Substitutions in a minibinder against a Roadblock/LAMTOR2 domain-containing protein

The target was a Roadblock/LAMTOR2 domain-containing protein from a Candidatus Bathyarchaeota archaeon.

Target sequence: MGDPVEEKVKRVLKTLDLAGITIHIYVERFENAYLVLISEDGVRLGTLVCSIRLREGLTRSTTLLGWKSEIQARMLAEKISHETGLITLLSVNLDEERLQKNLQGIVETLIRCLEEVKG

Starting minibinder sequence: SSKEELESVEMDVDFMYALAKALEVLVKKQALPVETAKAALQFFKDFADVWQEIVDKNPEATDELKKKLAKFLKAMKEYEKAYNAYKAIAEALQ

The two are predicted to dock like this:
């Protein structure tokens, strides 16, 4: 019998203040999935995509709702599912131009969030 | 490993079934753009093909998993019928 396992954080919210806007990044880990929200000026739902890894090296995604920032949302979701093997539900409420402009900071923050909720 | 592949299918197949049933309702109501509905069909087909291959290749696959996969495949076929009806309407209006 092993030692008691310290309970790990299963959700995290981080805030980025970039060029006069506030970007919120929320990540929650479920047994089989990540829920990821990326939004400005509050924690809000927007475009929603779903990504699942079929097998090592092969990940697919589809849009469930919305249109804004769809391509970037799908790319981010596929990256997470590709690396983790878990379903990713990702919502972005941030227009394409602002998402692209801040993409490096958003990705860096997402990586930190994923490390924090990793079981 | 083949055990990890089967576990992945088992973990995801119920979600995919639920998603296919939910999107079928939206397609029947024409509540999705036709191109979004088309992309979702291809998404379902990609998983159906790979998951059937995984189950067929692995004798450890349980009867329960095979039944769940069959449920998803049936839901996908029903979704495809709904999409084809929607596609025909969209083409007629062009």
């Amino acid at each position: 019998m092993g030692d008691p396992v310290e309970e790990k954080v299963k959700r995290v919210l981080k805030t980025l203040d970039l060029a006069g806007i506030t970007i919120h990044i929320y990540v929650e880990r479920f047994e089989n999935a990540y829920l990821v929200l990326i939004s400005e000026d509050g924690v809000r739902l927007g475009t929603l995509v779903c990504s699942i890894r079929l097998r090592e090296g092969l990940t697919r995604s589809t849009t469930l709702l919305g249109w804004k920032s769809e391509i970037q949302a799908r790319m981010l979701a596929e990256k997470i599912s590709h690396e983790t093997g878990l379903i990713t539900l990702l919502s972005v409420n941030l227009d394409e131009e602002r998402l692209q402009k801040n993409l490096q900071g958003i990705v860096e923050t997402l990586i930190r969030c994923l490390e924090e909720v990793k079981g | 490993s083949s055990k990890e592949e089967l576990e992945s299918v088992e973990m995801d197949v119920d979600f995919m079934y639920a998603l296919a049933k939910a999107l079928e309702v939206l397609v029947k109501k024409q509540a999705l753009p036709v191109e979004t509905a088309k992309a979702a069909l291809q998404f379902f087909k990609d998983f159906a093909d790979v998951w059937q291959e995984i189950v067929d290749k692995n004798p450890e696959a349980t009867d329960e998993l095979k039944k769940k996969l069959a449920k998803f495949l049936k839901a996908m076929k029903e979704y495809e019928k709904a999409y084809n009806a929607y596609k025909a309407i969209a083409e007629a209006l062009q």

All structures and outcomes described here came from computation, and none was measured by experiment.

With p.Glu53Lys in place, predicted binding was weaker than for the starting design, which remained the incumbent, the best design so far. Glu53, on the binder's second helix, had formed a salt bridge with target Arg55. The mutant could not be placed reliably on the target, but a lysine here would presumably turn that attraction into repulsion between positive charges.

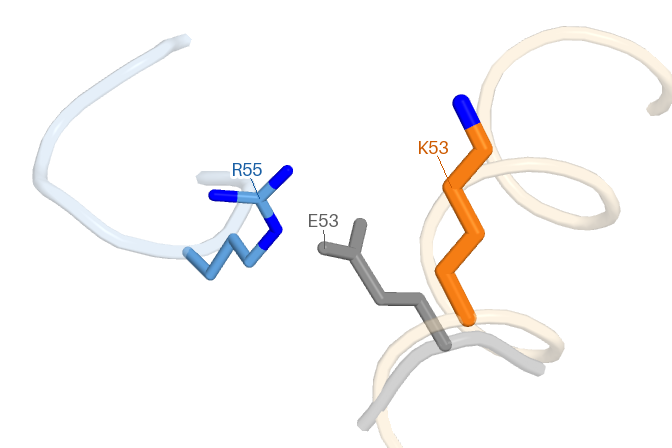
The p.Glu53Lys substitution beside target Arg55, with the old side chain in gray, the new one in orange and the target residue in blue. Only one of the repeated predictions is pictured each time, with dashes for its possible hydrogen bonds; some don't hold up in repeat predictions, and the text doesn't count them.

Together, p.Asp46Glu and p.Val50Glu on the binder's second helix left predicted binding level with the incumbent. Glu46 kept the salt bridge to target Arg60 and also packed against it, while Glu50 preserved the valine's contact with target Leu54 and paired with target Arg55. Binder Trp51 reached Leu54 too, but binder Met11 and Asp12 parted from target Asn32 and Ile87, respectively. Gains and losses may have cancelled, and neither substitution was kept.

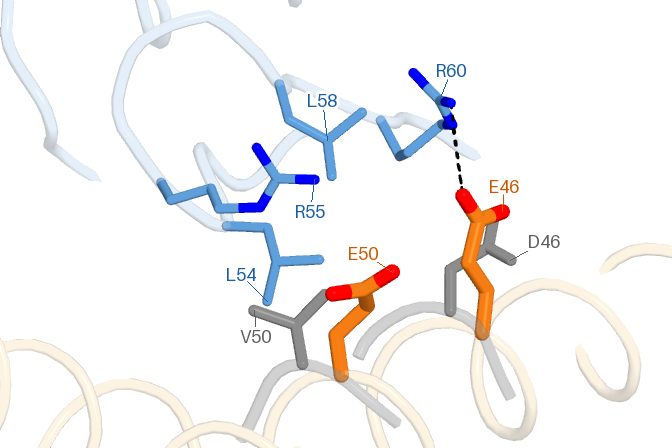
The p.Val50Glu and p.Asp46Glu substitutions with target Leu54, Arg55, Leu58 and Arg60.

Within the binder, p.Phe15Arg and p.Phe43Met greatly decreased predicted affinity and were discarded. Phe15, on the first helix, had rested against target Cys50, Ile52 and Ile87, and Phe43, on the second, against target Ile52, Arg60, Ser61 and Thr62. No dependable model of the complex emerged. Removing both rings and bringing a charge to a nonpolar patch probably disrupted the packing, although the two effects could not be separated.

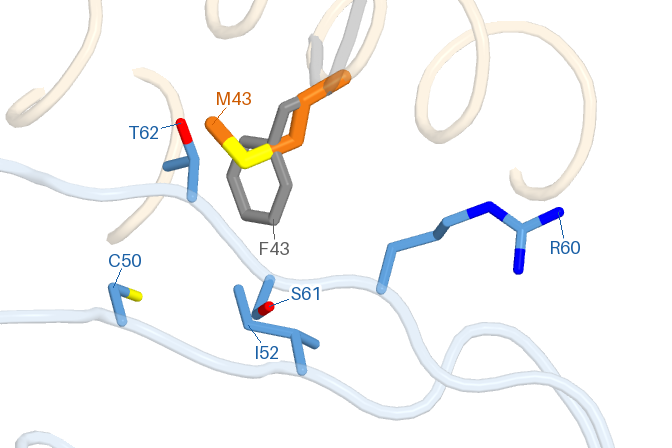
The p.Phe43Met substitution, laid onto the incumbent's pose, with target Cys50, Ile52, Arg60, Ser61 and Thr62.

With p.Phe47Tyr in the second helix, modelled binding was weaker than for the incumbent, which was retained. Like the phenylalanine, the tyrosine lay against target Ile52, Leu54 and Arg60, and it added hydrogen bonds to the backbone of Ile52 and Arg60. Binder Asp12, however, lost touch with target Ile87. The new bonds may not have repaid the cost of fitting a larger side chain and stripping water from its hydroxyl.

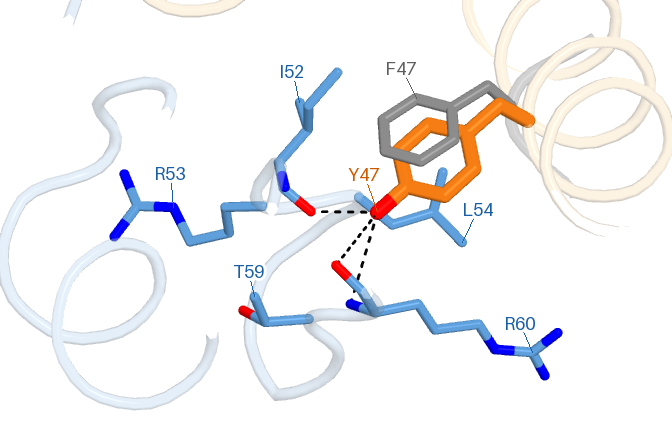
The p.Phe47Tyr substitution among target Ile52, Arg53, Leu54, Thr59 and Arg60.

On its own, p.Asp46Glu on the binder left computed binding about where it was and was not adopted. The longer side chain maintained the salt bridge with target Arg60 and added packing against that residue and target Leu54. Either acid apparently served, with little to be gained from the extra reach.

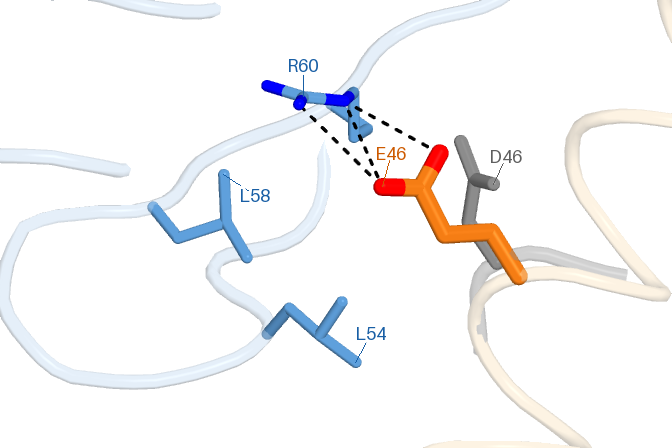
The p.Asp46Glu substitution near target Leu54, Leu58 and Arg60.

The combination of p.Met11Arg and p.Ala39Asp increased the binder's predicted affinity, and this mutant became the incumbent. On the first helix, Arg11 retained the methionine's contact with target Asn32 and donated a hydrogen bond to the backbone of target Gly85, in a loop. On the second, Ala39 had only grazed target Thr62, whereas Asp39 formed a salt bridge with Arg74 on a target helix. Binder Phe47 also gained contact with target Arg53. Both new side chains found complementary polar partners, so either could have contributed.

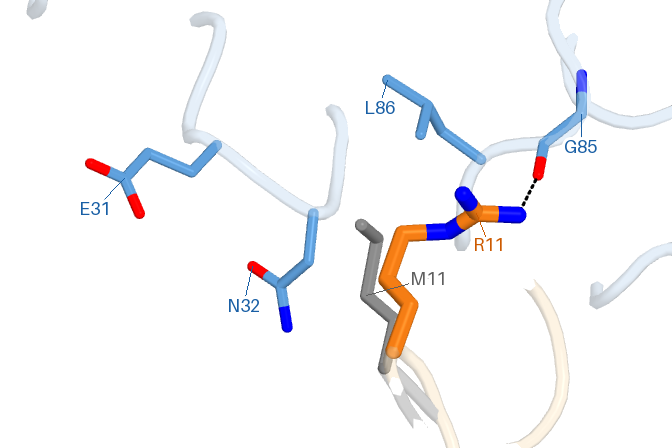
The p.Met11Arg substitution with target Glu31, Asn32, Gly85 and Leu86.

With p.Thr36Gln added to the second helix, binding was predicted to be stronger than for the incumbent, and the substitution was carried forward. Both side chains packed against target Thr63, but the glutamine also made a hydrogen bond to the backbone of target Gly66. Its greater length probably brought the amide within range of main-chain groups that threonine could not reach.

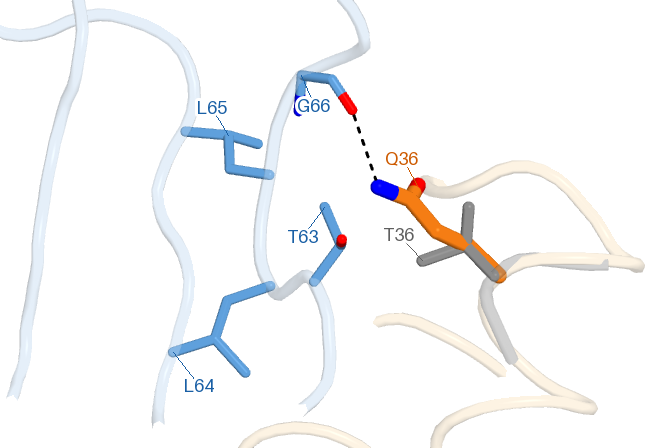
The p.Thr36Gln substitution alongside target Thr63, Leu64, Leu65 and Gly66.

Introducing p.Phe43Leu on the binder sent predicted binding far below that of the incumbent, so Phe43 stayed. Leucine still touched target Arg60, Ser61 and Thr62 but no longer reached target Ile52. Hydrophobic character alone thus seemed insufficient, and the ring was probably needed to span the neighbouring target strands.

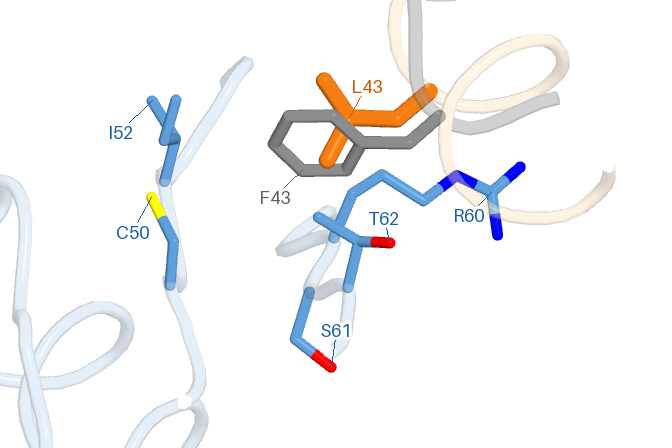
The p.Phe43Leu substitution facing target Cys50, Ile52, Arg60, Ser61 and Thr62.

Within the binder, p.Glu5Met and p.Asp39Leu sharply decreased computed affinity and were set aside. Glu5, on the first helix, had made only marginal contact with target Arg55, and methionine found no lasting partner. Asp39 had held a hydrogen bond to target Thr62 and the salt bridge to target Arg74, whereas leucine merely brushed both. The backbone of binder Ala40 gained a hydrogen bond to Thr62, but binder Arg11 lost target Asn32 and Gly85, and binder Asp12 lost target Ile87. A nonpolar residue at the polar site of Asp39 was a plausible cause, though it was not tested alone.

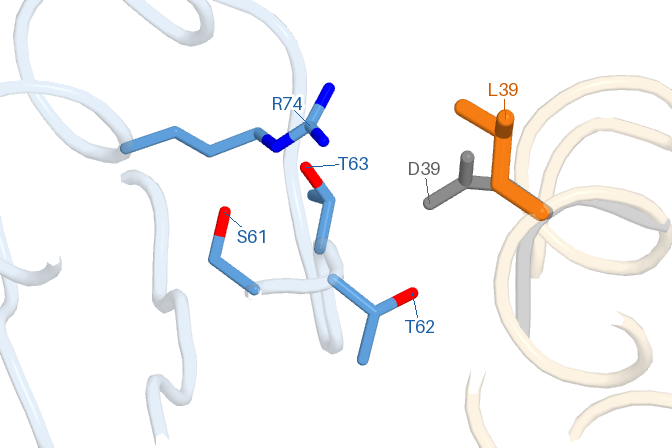
The p.Asp39Leu substitution with target Ser61, Thr62, Thr63 and Arg74.

With p.Asp39Thr and p.Phe43Arg in place, predicted binding was far weaker, and the incumbent stood. The mutant had no trustworthy bound arrangement, so only the former contacts offered clues. Threonine lacked the charge that had paired with target Arg74, and arginine put a positive charge where the ring had met target Ile52 and Arg60. The earlier leucine mutant suggested that losing Phe43 could account for much of the decline.

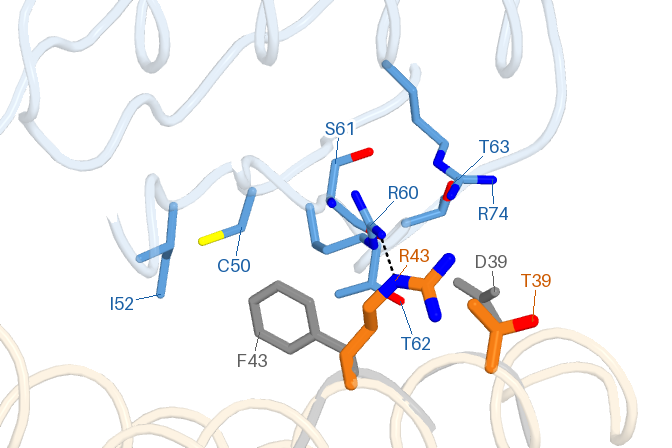
The p.Phe43Arg and p.Asp39Thr substitutions amid target residues including Ile52, Arg60, Thr62 and Arg74.

Placing p.Leu19Met on the binder's first helix left expected binding essentially flat, and the leucine was retained. Methionine kept the contact with target Leu64 and extended to target Cys50. This nonpolar site appeared to accept either side chain, and the added contact brought no evident benefit.

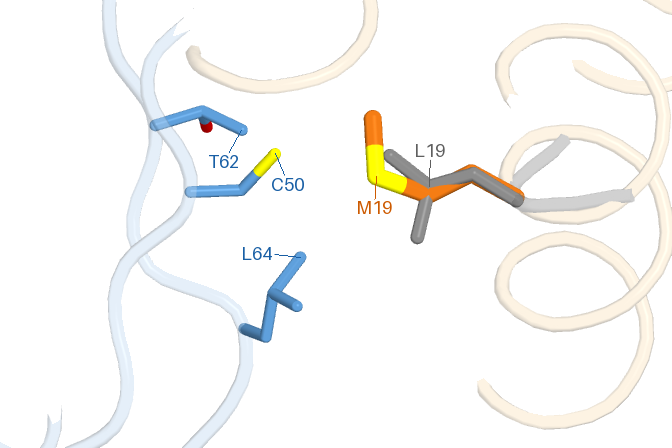
The p.Leu19Met substitution near target Cys50, Thr62 and Leu64.

The pair p.Leu23Phe and p.Asp46Asn decreased the binder's predicted affinity and was not kept. Residue 23, on the first helix, lay against target Leu64 as either leucine or phenylalanine. Neutral Asn46, however, gave up the salt bridge with target Arg60 and only skimmed that residue and target Leu54. Binder Gln36 and Phe47 also lost their packing against target Thr63 and Arg53, respectively. Since glutamate had been tolerated at position 46, the missing charge was a likely cause, although the bulkier Phe23 could not be excluded.

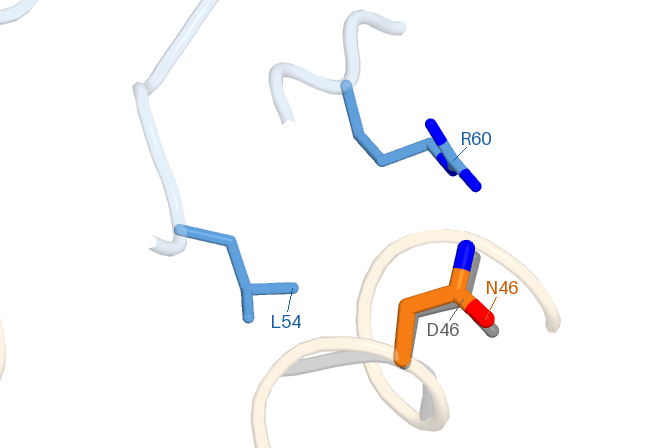
The p.Asp46Asn substitution beside target Leu54 and Arg60.

With p.Phe47Leu in place, modelled binding was far stronger, and this mutant became the incumbent. The phenylalanine had touched target Ile52, Arg53, Leu54 and Arg60, whereas leucine touched only Leu54. On the binder's first helix, Phe15 exchanged target Cys50 and Ile52 for Leu89, and Met16 gained target Ile87. The reduced contact at position 47 did not itself explain the gain. Perhaps a smaller side chain let the helices settle more favorably against the target strands, a reading consistent with the poorer result for tyrosine.

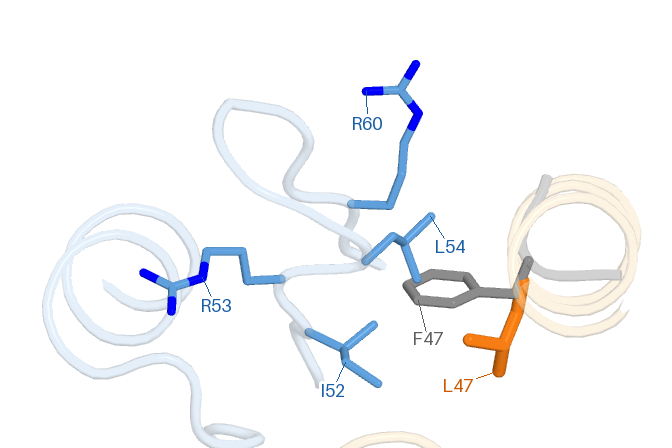
The p.Phe47Leu substitution among target Ile52, Arg53, Leu54 and Arg60.

Combining p.Ala40Gln, p.Leu47Ile and p.Glu53Asp on the binder's second helix raised predicted binding above the incumbent, and all three were carried forward. Ala40 had bonded to target Thr62 through its backbone, while Gln40 packed against Thr62 and hydrogen-bonded to the backbone of target Thr63. Ile47 touched target Ile52 as well as Leu54, and Asp53 preserved the salt bridge with target Arg55. Binder Asp46 and Trp51 gained packing against target Arg60 and Leu54, respectively, as binder Gln36 lost its packing against Thr63. The glutamine's reach and the isoleucine's shape may both have helped, but no substitution could be credited individually.

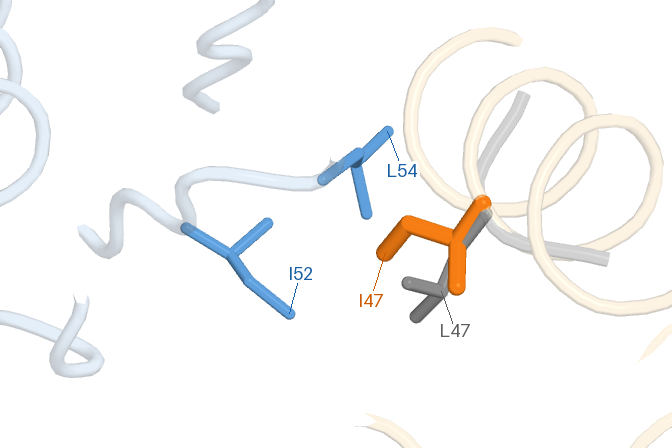
The p.Leu47Ile substitution with target Ile52 and Leu54.

Within the binder, p.Asp39Gln did not appreciably alter predicted affinity, and Asp39 was retained. Glutamine lost the salt bridge with target Arg74, kept the hydrogen bond to target Thr62 and added another to the backbone of target Thr63. Binder Gln36 shifted a hydrogen bond from the backbone of target Leu64 to that of Gly66. A charge at position 39 therefore seemed dispensable when other polar contacts replaced it.

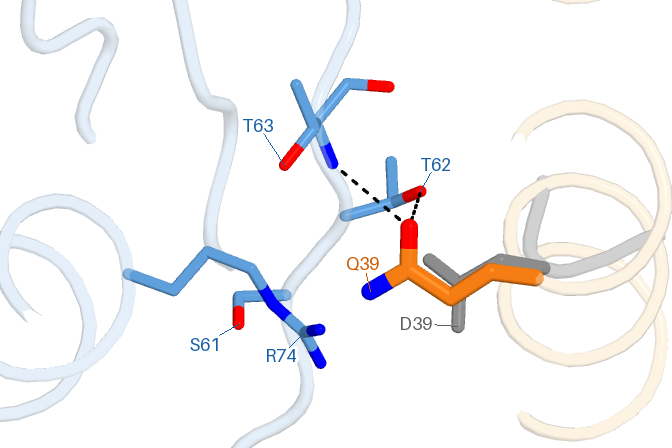
The p.Asp39Gln substitution facing target Ser61, Thr62, Thr63 and Arg74.

With p.Met16Arg in the first helix, computed binding was far weaker than for the incumbent, and the mutant was rejected. Methionine had lain against target Ile52 and Ile87. Arginine kept only Ile52, and binder Phe15 lost target Leu89. The isoleucines could offer a charged group nothing in return for displaced water, which probably made arginine a poor match.

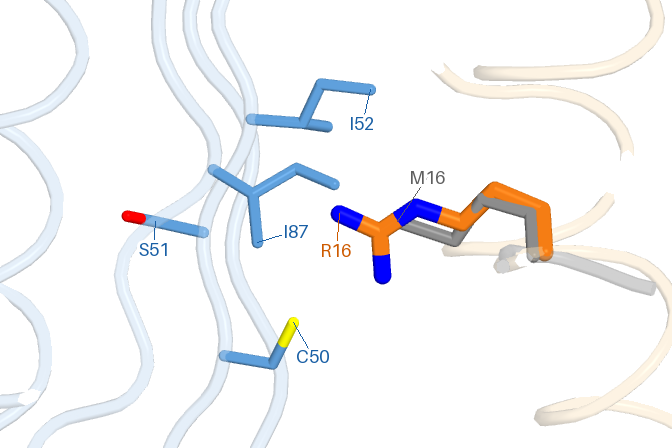
The p.Met16Arg substitution near target Cys50, Ser51, Ile52 and Ile87.

The best design overall was thus the last incumbent, which was predicted to bind far more strongly than the starting design. It differed from the start by p.Met11Arg, p.Thr36Gln, p.Ala39Asp, p.Ala40Gln, p.Phe47Ile and p.Glu53Asp.

Final sequence: SSKEELESVERDVDFMYALAKALEVLVKKQALPVEQAKDQLQFFKDIADVWQDIVDKNPEATDELKKKLAKFLKAMKEYEKAYNAYKAIAEALQ

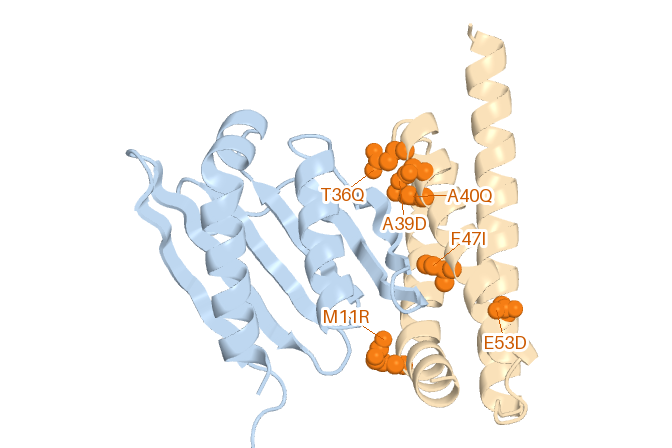
The whole final complex, with the target in pale blue, the binder in pale orange and the side chains that differ from the start as orange spheres.

The predictions favored a binder that covered the target's strands, around Ile52, Leu54, Leu64, Ile87 and Leu89, with nonpolar side chains of suitable size. On the binder, this meant phenylalanine at position 43, a smaller aliphatic leucine or isoleucine at 47, and methionine at 16, supported by Phe15, Val50, Trp51 and either leucine or methionine at 19.

Around that core, they favored acids at binder positions 46 and 53, opposite target Arg60 and Arg55, and a hydrogen-bonding aspartate or glutamine at 39. Long polar side chains that reached the target backbone also featured: glutamine at 36 and, on the evidence of combined substitutions only, arginine at 11 and glutamine at 40.

The changes to avoid, by these predictions, were a positive charge in the nonpolar core or opposite target Arg55, loss of the ring at binder position 43, and an aromatic ring at 47. Less certainly, they included a nonpolar residue at 39 and a neutral one at 46. Matching size and polarity to each site appeared to matter more than simply adding contacts.